# Supplementary Note: Single and Paired Edits in a Nanobody Against the Hydrogenase Maturation Factor HypA

## The covered surface and the starting design

The target is the hydrogenase maturation factor HypA from the PVC group, a member of a family that helps deliver nickel to hydrogenase enzymes. The binder, a nanobody, covers a surface built from helix, strand and loop. Oily side chains lie in its middle, with polar and charged groups around them. The structures and outcomes described in this document are computational predictions from a structural model; they are likely, but none has been verified by experiment.

Target sequence: MHEMSIAIEIVHQAERIAREHQASRVDEIEVEVGVMQQVVHEALHLAFEAAVEQTWLQGVKLRITEEPLAAICDDCQNTFTPQIDCFVCPRCGQANARITAGDQILLKSMVCQTPEETAES

Starting nanobody sequence: QVQLQESGGGLVQAGGSLRLSCAAAGRVFGILLMGWFRQAPGKEREFVGTMFWNVGNTYYADSVKGRFIISRDNAKNTVYLQMNSLKPEDTAVYYCAAIAREAGAPQYRIYWGQGTQVTVSS

The two are predicted to dock like this:
Amino acid sequence: MHEMSIAIEIVHQAERIAREHQASRVDEIEVEVGVMQQVVHEALHLAFEAAVEQTWLQGVKLRITEEPLAAICDDCQNTFTPQIDCFVCPRCGQANARITAGDQILLKSMVCQTPEETAES
Amino acid sequence: QVQLQESGGGLVQAGGSLRLSCAAAGRVFGILLMGWFRQAPGKEREFVGTMFWNVGNTYYADSVKGRFIISRDNAKNTVYLQMNSLKPEDTAVYYCAAIAREAGAPQYRIYWGQGTQVTVSS
Repeated sequence: MHEMSIAIEIVHQAERIAREHQASRVDEIEVEVGVMQQVVHEALHLAFEAAVEQTWLQGVKLRITEEPLAAICDDCQNTFTPQIDCFVCPRCGQANARITAGDQILLKSMVCQTPEETAES
Repeated sequence: QVQLQESGGGLVQAGGSLRLSCAAAGRVFGILLMGWFRQAPGKEREFVGTMFWNVGNTYYADSVKGRFIISRDNAKNTVYLQMNSLKPEDTAVYYCAAIAREAGAPQYRIYWGQGTQVTVSS
């Protein structure tokens, strides 16, 4: 369920980008998934295959990479990775931090073909 | 702004039970994680347990496994800590913590409650 919603959003973004670039085919999509999303990679692959089934994207290769959690301490500007068992800044001990990475799902890249490329000899 | 408010602390005899609550109040857009930490006098704040909000997975410190249970009410943005078989060594200030995002804010942040005292007498 969670992975299916993510897969649908990936397909939507891929279709938008492909349209903007007038792509005739998409060969590969790379998605970076933040660790806080708690995504099971195998489940996302299956959901993505289901989401592209019987569409013009069927058979596209999906590559998933994981983005680790990162935070910045607002008190001392130290950057750190919060752990599930430790949320305080390791430099100053304060707990005033904002998350800068690991909380998103990003379409990082697409490998596409356009009609001009396929016509080249 | 997101604010965490704990309640339910108090004095209890060893072997007893106590239930803590922590509500995320304010304009909450989303919660990734909520959980509990504690700090006894003269000691560092230590992990008790956390729950990943969407999937419901829970993680506990070894010292509380089997005795403490984290649960949630999604509609109220509230996490609970059921503490059973309490021991004098469980005496501490218990803090709620969350990784959450305020509506309209660009980033998730780490939030902490003010803490609630739990005292376990022998």

Residues are numbered sequentially along each chain, not by an antibody scheme.

In the starting model, binder Leu32 and Leu33 (CDR1) and Phe52 (CDR2) rested against target Met36. Framework Phe37, Phe47 and Trp112 lined the area around target Ile84, Asp85 and Phe87. In CDR3, binder Ile99 and Ile110 met target Phe87 and Ile99, while binder Tyr108 and Arg109 faced the more polar strand and loops. This design was the first template.

## Methionine in place of Arg109

The candidate carried methionine in place of Arg109, in CDR3. It was less likely to bind, by the model, and the template was kept. Arg109 had formed a salt bridge with target Asp74 and a hydrogen bond to target Asn96, while lying against target Arg98 despite the like charge. Met109 kept only the contact with Arg98, and binder Gln107 lost its hydrogen bond to that residue. The probable reason is that methionine has no charge or polar group to offer Asp74.

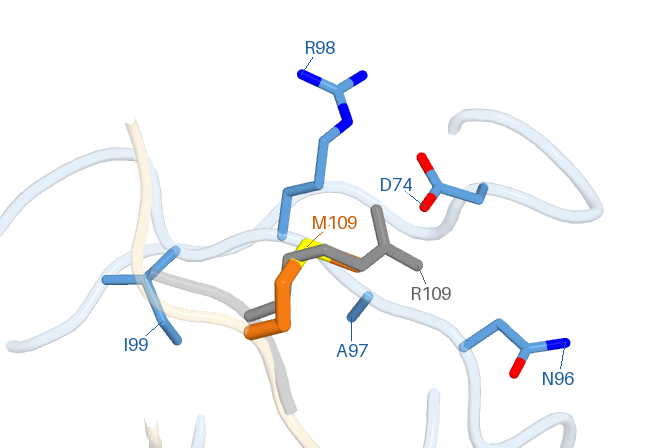
Methionine (orange) in place of Arg109 (gray), with target residues Asp74, Asn96, Ala97, Arg98 and Ile99 in blue. Only one of the repeated predictions is pictured each time, with dashes for its possible hydrogen bonds; the description keeps to bonds found in a majority of the models.

## Glycine in place of Leu32 and valine in place of Phe52

This candidate paired glycine in place of Leu32 (CDR1) with valine in place of Phe52 (CDR2). It was a poorer predicted binder, so neither edit was kept. Leu32 had touched target Met36 and Asp103, and Phe52 had covered Met36, Gln38 and Ile84. Both replacements left only faint contacts, and a few small gains elsewhere did not make up for them. Lost oily bulk is a likely cause, though the pair cannot show which position mattered more.

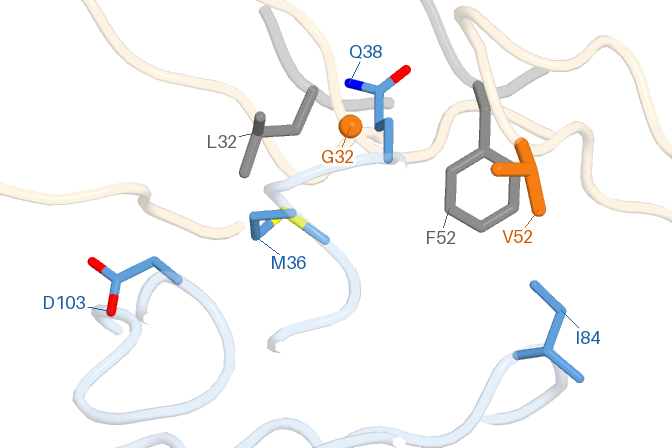
Glycine in place of Leu32 and valine in place of Phe52, with target residues Met36, Gln38, Ile84 and Asp103.

## Arginine in place of Tyr108 and tyrosine in place of Arg109

Here two neighboring CDR3 residues exchanged identities: arginine in place of Tyr108 and tyrosine in place of Arg109. The exchange was predicted to stabilize the complex, and both edits entered the template. Arg108 kept the backbone pairing with target Ile99 and added a salt bridge and a hydrogen bond to target Asp103. Tyr109 gave up the salt bridge with target Asp74 but hydrogen-bonded to it, and also lay along Asn96, Ala97 and Arg98. A positive charge placed beside Asp103 may account for the gain, but the two edits were not separated.

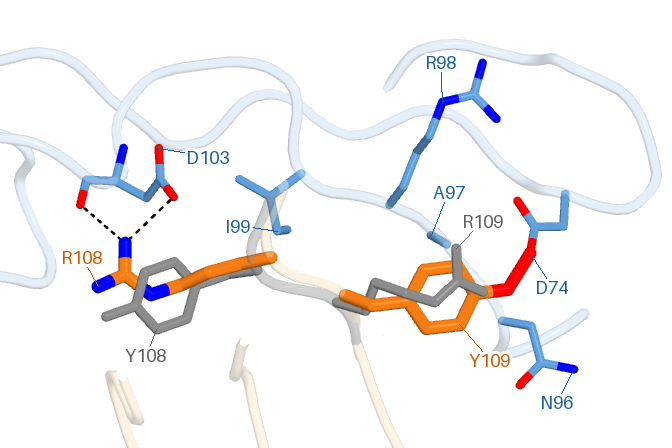
Arginine in place of Tyr108 and tyrosine in place of Arg109, with target residues Asp74, Asn96, Ala97, Arg98, Ile99 and Asp103.

## Tyrosine in place of Leu33

Next came tyrosine in place of Leu33, in CDR1. The candidate was more likely to bind, by the model, and became the template. Leu33 had touched only target Phe87. Tyr33 reached Met36, Ile84 and Phe87, and its side chain hydrogen-bonded to the backbone of Ile84. Binder Phe47 and Thr50 gave up their contacts with Ile84. Tyrosine probably suits this spot because it joins an aromatic ring to a polar hydroxyl.

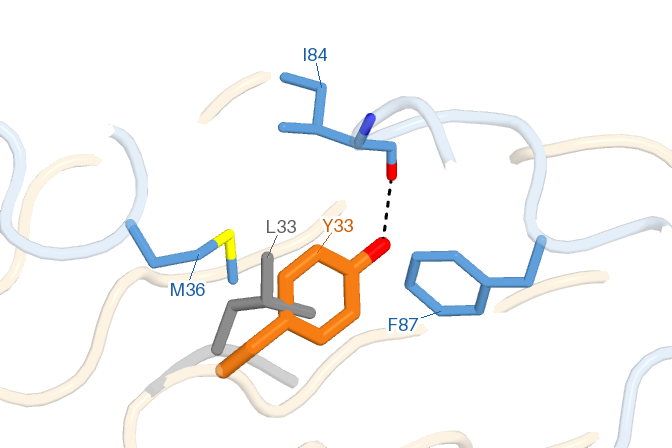
Tyrosine in place of Leu33, with target residues Met36, Ile84 and Phe87.

## Isoleucine in place of Leu32 and phenylalanine in place of Ile99

This candidate combined isoleucine in place of Leu32 (CDR1) with phenylalanine in place of Ile99 (CDR3). It was much less likely to bind, by the model, and the template stood. Leu32 had rested on target Met36 and Asp103, and binder Ile99 on target Phe87 and Ile99. The model could not place the new complex reliably, so there are no contacts to explain the drop or to divide it between the edits.

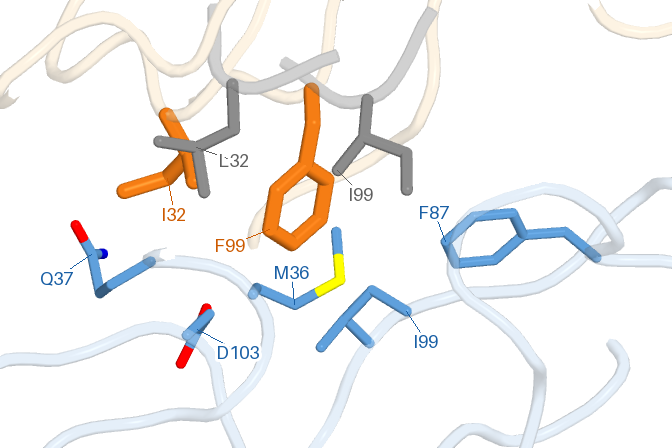
Isoleucine in place of Leu32 and phenylalanine in place of Ile99, with target residues Met36, Gln37, Phe87, Ile99 and Asp103.

## Aspartate in place of Tyr33

Aspartate in place of Tyr33 was predicted to destabilize the complex severely, and it was not adopted. Tyr33 had been in contact with target Met36, Ile84 and Phe87 and hydrogen-bonded to the backbone of Ile84. With Asp33, the model gave no trustworthy placement. A likely reason is that a small, negatively charged side chain is a poor match for such oily neighbors.

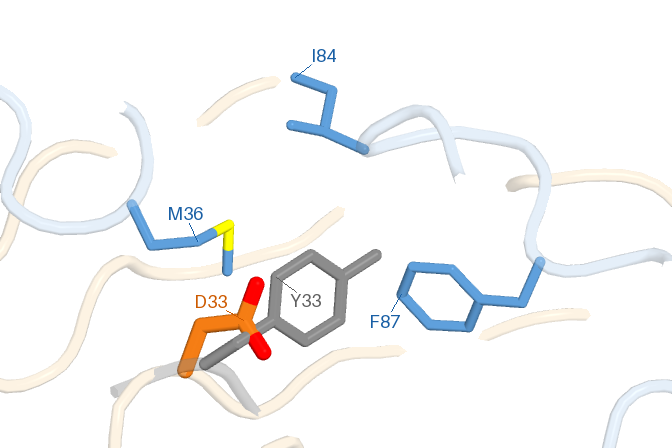
Aspartate in place of Tyr33, laid onto the earlier design's pose, with target residues Met36, Ile84 and Phe87.

## Arginine in place of Asn54

Arginine in place of Asn54, in CDR2, made a better predicted binder and was carried forward. Asn54 had made one hydrogen bond to target Gln37. Arg54 hydrogen-bonded to Gln37 both at its backbone and beyond it, and it also lay against target Ile105. Some contacts were lost nearby, including a hydrogen bond between binder Tyr59 and target Gln38. The longer side chain, with more polar groups, plausibly explains the improvement.

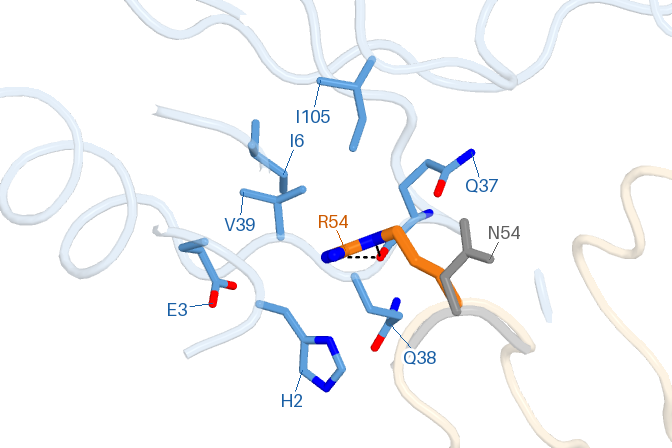
Arginine in place of Asn54, with target residues His2, Glu3, Ile6, Gln37, Gln38, Val39 and Ile105.

## Tryptophan in place of Tyr109

Tryptophan in place of Tyr109, in CDR3, was a much poorer predicted binder, and the template did not change. Tyr109 had by now been resting on target Arg98 alone. Trp109 touched Ala97 and Arg98 and hydrogen-bonded to Asp74, so its own contacts do not explain the result. Elsewhere, binder Leu32 lost target Gln37, Arg54 lost Ile105, and binder Ile99 lost Met36. The larger ring system may have disturbed these neighbors.

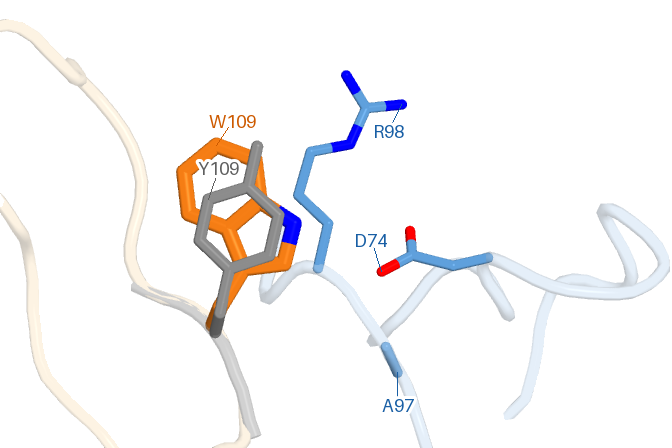
Tryptophan in place of Tyr109, with target residues Asp74, Ala97 and Arg98.

## Methionine in place of Ile110

With methionine in place of Ile110, also in CDR3, the candidate was far less likely to bind, by the model, and was dropped. Ile110 had touched target Pro82 and Phe87 while its backbone paired with target Ala97. Met110 kept the pairing and Phe87 but lost Pro82. Contacts between Tyr33 and Met36, and between the two chains' Ile99 residues, also vanished. Methionine is oily too, so the cause may be a difference in shape and flexibility.

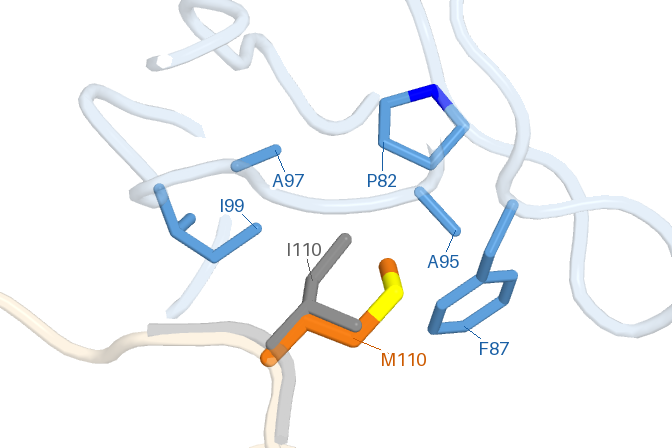
Methionine in place of Ile110, with target residues Pro82, Phe87, Ala95, Ala97 and Ile99.

## Tyrosine in place of Phe52

Tyrosine in place of Phe52, in CDR2, was predicted to destabilize the complex strongly, and phenylalanine stayed. Phe52 had covered target Met36, Gln38 and Ile84. Tyr52 made only slight contact with Gln38 and Ile84, and the whole binder shifted on the target. Tyr33 lost Met36 in the process. The added hydroxyl may be unwelcome in an oily setting.

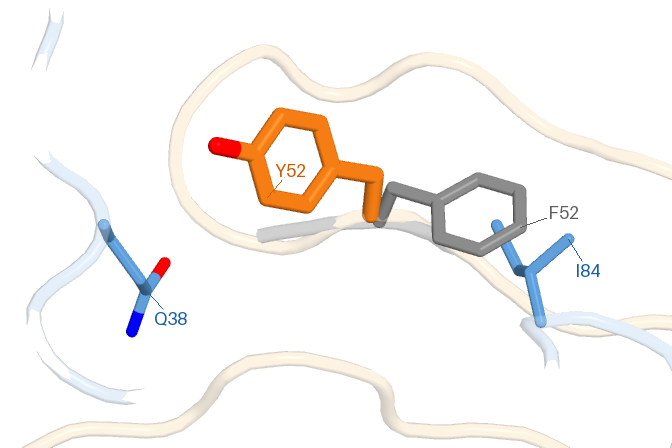
Tyrosine in place of Phe52, with the old binder laid onto the new pose and target residues Gln38 and Ile84.

## Arginine in place of Tyr109

Arginine in place of Tyr109 returned the starting residue to this position, now beside Arg108. The candidate was level with the template, by the model, and was not carried forward. Tyr109 had rested on target Arg98. Arg109 did the same and added a salt bridge with Asp74. That attraction may have been offset by the like charge of Arg98.

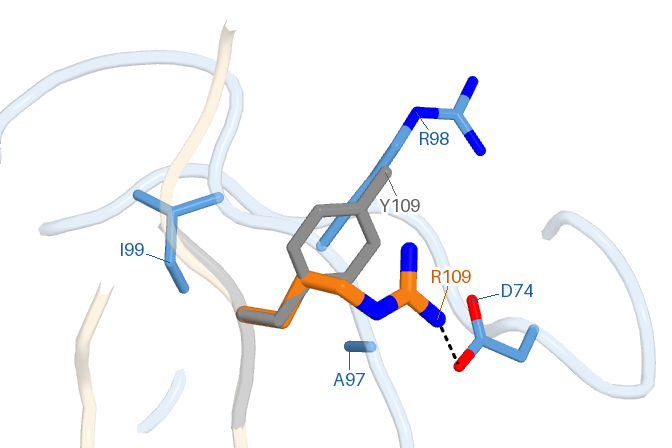
Arginine in place of Tyr109, with target residues Asp74, Ala97, Arg98 and Ile99.

## Isoleucine in place of Tyr33 and aspartate in place of Ile99

This candidate joined isoleucine in place of Tyr33 (CDR1) to aspartate in place of Ile99 (CDR3). It was a far poorer predicted binder, and both edits were left out. Tyr33 had met target Met36, Ile84 and Phe87, and binder Ile99 had touched Met36, Phe87 and target Ile99. No dependable placement was modelled for the new pair. A charge at position 99, among oily neighbors, may have contributed, but the edits cannot be judged separately.

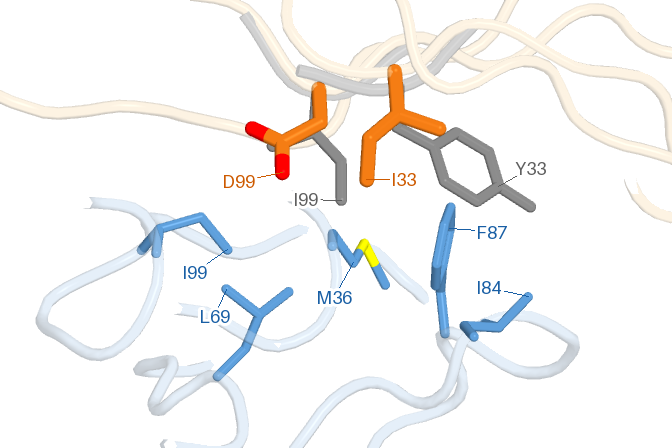
Isoleucine in place of Tyr33 and aspartate in place of Ile99, laid onto the earlier design's pose, with target residues Met36, Leu69, Ile84, Phe87 and Ile99.

## Phenylalanine in place of Tyr33

Phenylalanine in place of Tyr33 removed a single hydroxyl. The candidate was much less likely to bind, by the model, and tyrosine was retained. Phe33 still met target Phe87 but lost Met36, Ile84 and the hydrogen bond to the backbone of Ile84. Arg54 also lost its hydrogen bond to the backbone of Gln37. The missing hydroxyl is the likely root of the change, since the aromatic ring remained.

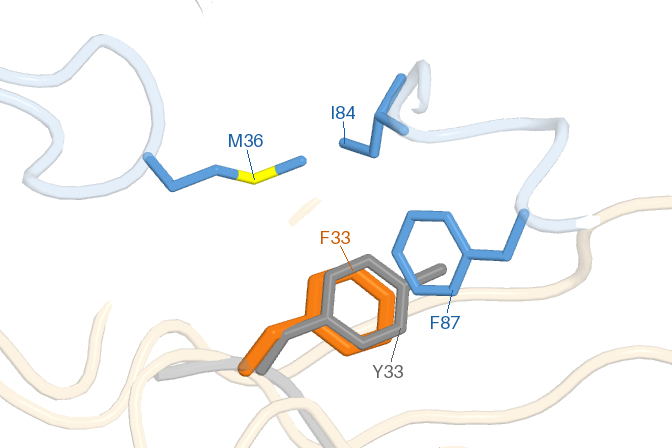
Phenylalanine in place of Tyr33, with target residues Met36, Ile84 and Phe87.

## Isoleucine in place of Leu32 and tryptophan in place of Arg54

Isoleucine in place of Leu32 (CDR1) was combined with tryptophan in place of Arg54 (CDR2). Together they were predicted to destabilize the complex greatly, and the template was unchanged. Ile32 kept target Met36 and Asp103 but lost Gln37. Trp54 touched His2, Ile6 and Gln37, without Arg54's hydrogen bonds to Gln37 or its contact with Ile105. Losing those polar links may have hurt, though the pair alone does not divide the blame.

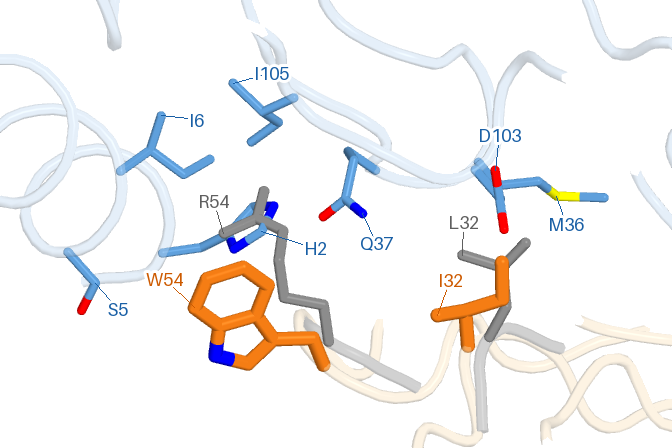
Isoleucine in place of Leu32 and tryptophan in place of Arg54, with target residues His2, Ser5, Ile6, Met36, Gln37, Asp103 and Ile105.

## Isoleucine in place of Leu32

Tested alone, isoleucine in place of Leu32 gave a poorer predicted binder, and leucine stayed. The drop was smaller than for the pair with Trp54. Ile32 again kept target Met36 and Asp103 but lost Gln37. Arg54 lost its hydrogen bond to the backbone of Gln37 and its contact with Ile105. The two side chains are similarly oily and equal in size, so the different branching of isoleucine is the likely cause.

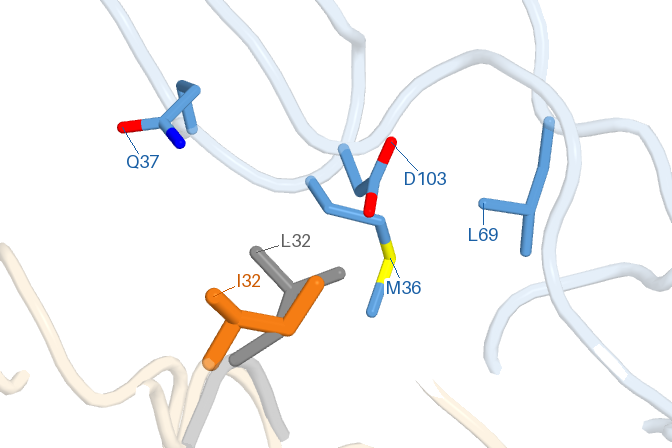
Isoleucine in place of Leu32, with target residues Met36, Gln37, Leu69 and Asp103.

## Tyrosine in place of Leu32

Tyrosine in place of Leu32 was far less likely to bind, by the model, and was not kept. Leu32 had touched target Met36, Gln37 and Asp103, whereas Tyr32 held no lasting contact with the target. Arg54 lost part of its hold on Gln37, and Tyr59 moved from Ile84 to Gln38. The bulkier, more polar side chain probably does not fit where leucine did.

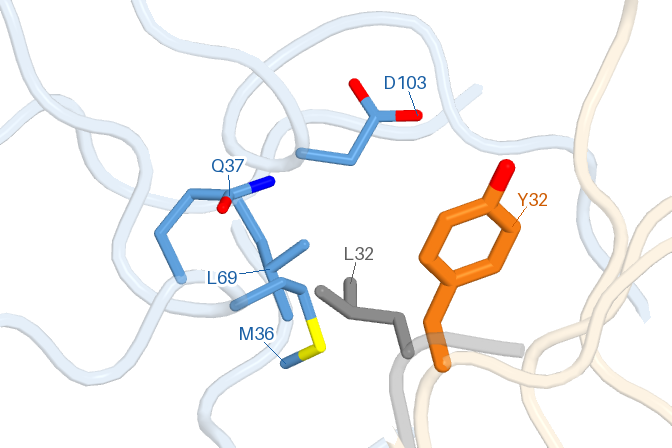
Tyrosine in place of Leu32, with target residues Met36, Gln37, Leu69 and Asp103.

## Serine in place of Gln107

Serine in place of Gln107, in CDR3, left predicted binding essentially unchanged, and the template kept glutamine. Gln107 had hydrogen-bonded to target Arg98. Ser107 lost that bond but still touched Arg98. The hydrogen bond therefore seems to contribute little in the model.

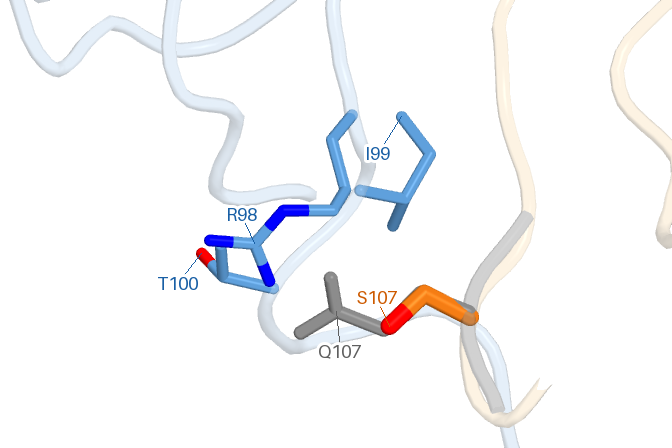
Serine in place of Gln107, with target residues Arg98, Ile99 and Thr100.

## Glutamine in place of Val55 and isoleucine in place of Tyr109

This candidate paired glutamine in place of Val55 (CDR2) with isoleucine in place of Tyr109 (CDR3). It was a poorer predicted binder, and neither edit was adopted. Val55 had made slight contact with target His2, Gln37 and Gln38, while Gln55 sat more firmly on His2 and Gln38. Ile109 still touched Arg98, as Tyr109 had. Arg54, however, lost its hydrogen bond to the backbone of Gln37 and its contact with Ile105. The local contacts do not show which edit was responsible.

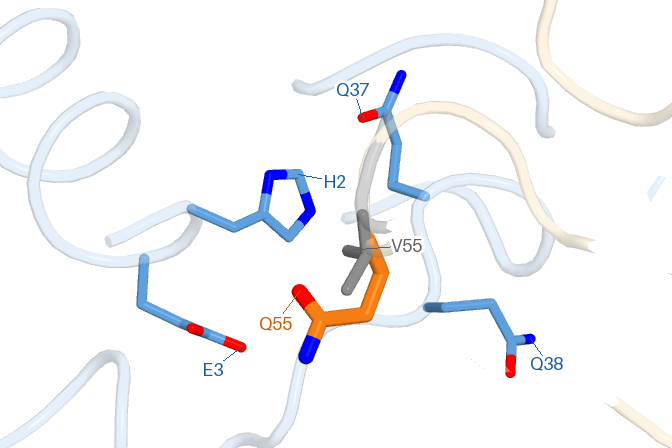
Glutamine in place of Val55, with target residues His2, Glu3, Gln37 and Gln38.

## The final design

The best predicted design carries four changes from the start: Tyr33, Arg54, Arg108 and Tyr109. The model expects it to bind far better than the starting nanobody.

Final nanobody sequence: QVQLQESGGGLVQAGGSLRLSCAAAGRVFGILYMGWFRQAPGKEREFVGTMFWRVGNTYYADSVKGRFIISRDNAKNTVYLQMNSLKPEDTAVYYCAAIAREAGAPQRYIYWGQGTQVTVSS

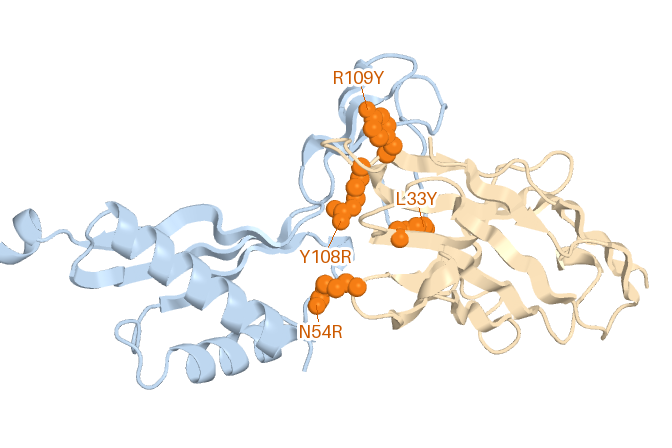
The whole final complex, with the target in pale blue, the binder in pale orange and the side chains that differ from the start as orange spheres.

## What this target wants from a binder

The predictions favor an oily center with well-placed polar contacts around it. At binder position 33, they favor tyrosine, whose ring meets target Met36, Ile84 and Phe87 while its hydroxyl reaches the backbone of Ile84. Phenylalanine and aspartate each did much worse. Position 32 favors leucine: isoleucine alone was poorer and tyrosine much poorer. Position 52 favors phenylalanine over tyrosine, and position 110 favors isoleucine over methionine. Binder Ile99 is best left alone, although its replacements were tried only in pairs.

At the edges, arginine at position 54 suits target Gln37. Tryptophan there looks unfavorable, since its pair with Ile32 fared worse than Ile32 alone. Arginine at position 108 suits Asp103, though it was tested only alongside Tyr109. Position 109 accepts tyrosine or arginine about equally. Tryptophan was much poorer there, methionine was poorer than arginine in the starting design, and isoleucine remains uncertain because it came with Gln55. Position 107 tolerates serine as well as glutamine.

The predictions advise against putting a negative charge at position 33, trimming the oily center, or judging an edit by its own contacts alone. Tryptophan at position 109 gained contacts, yet the complex was predicted to be much weaker.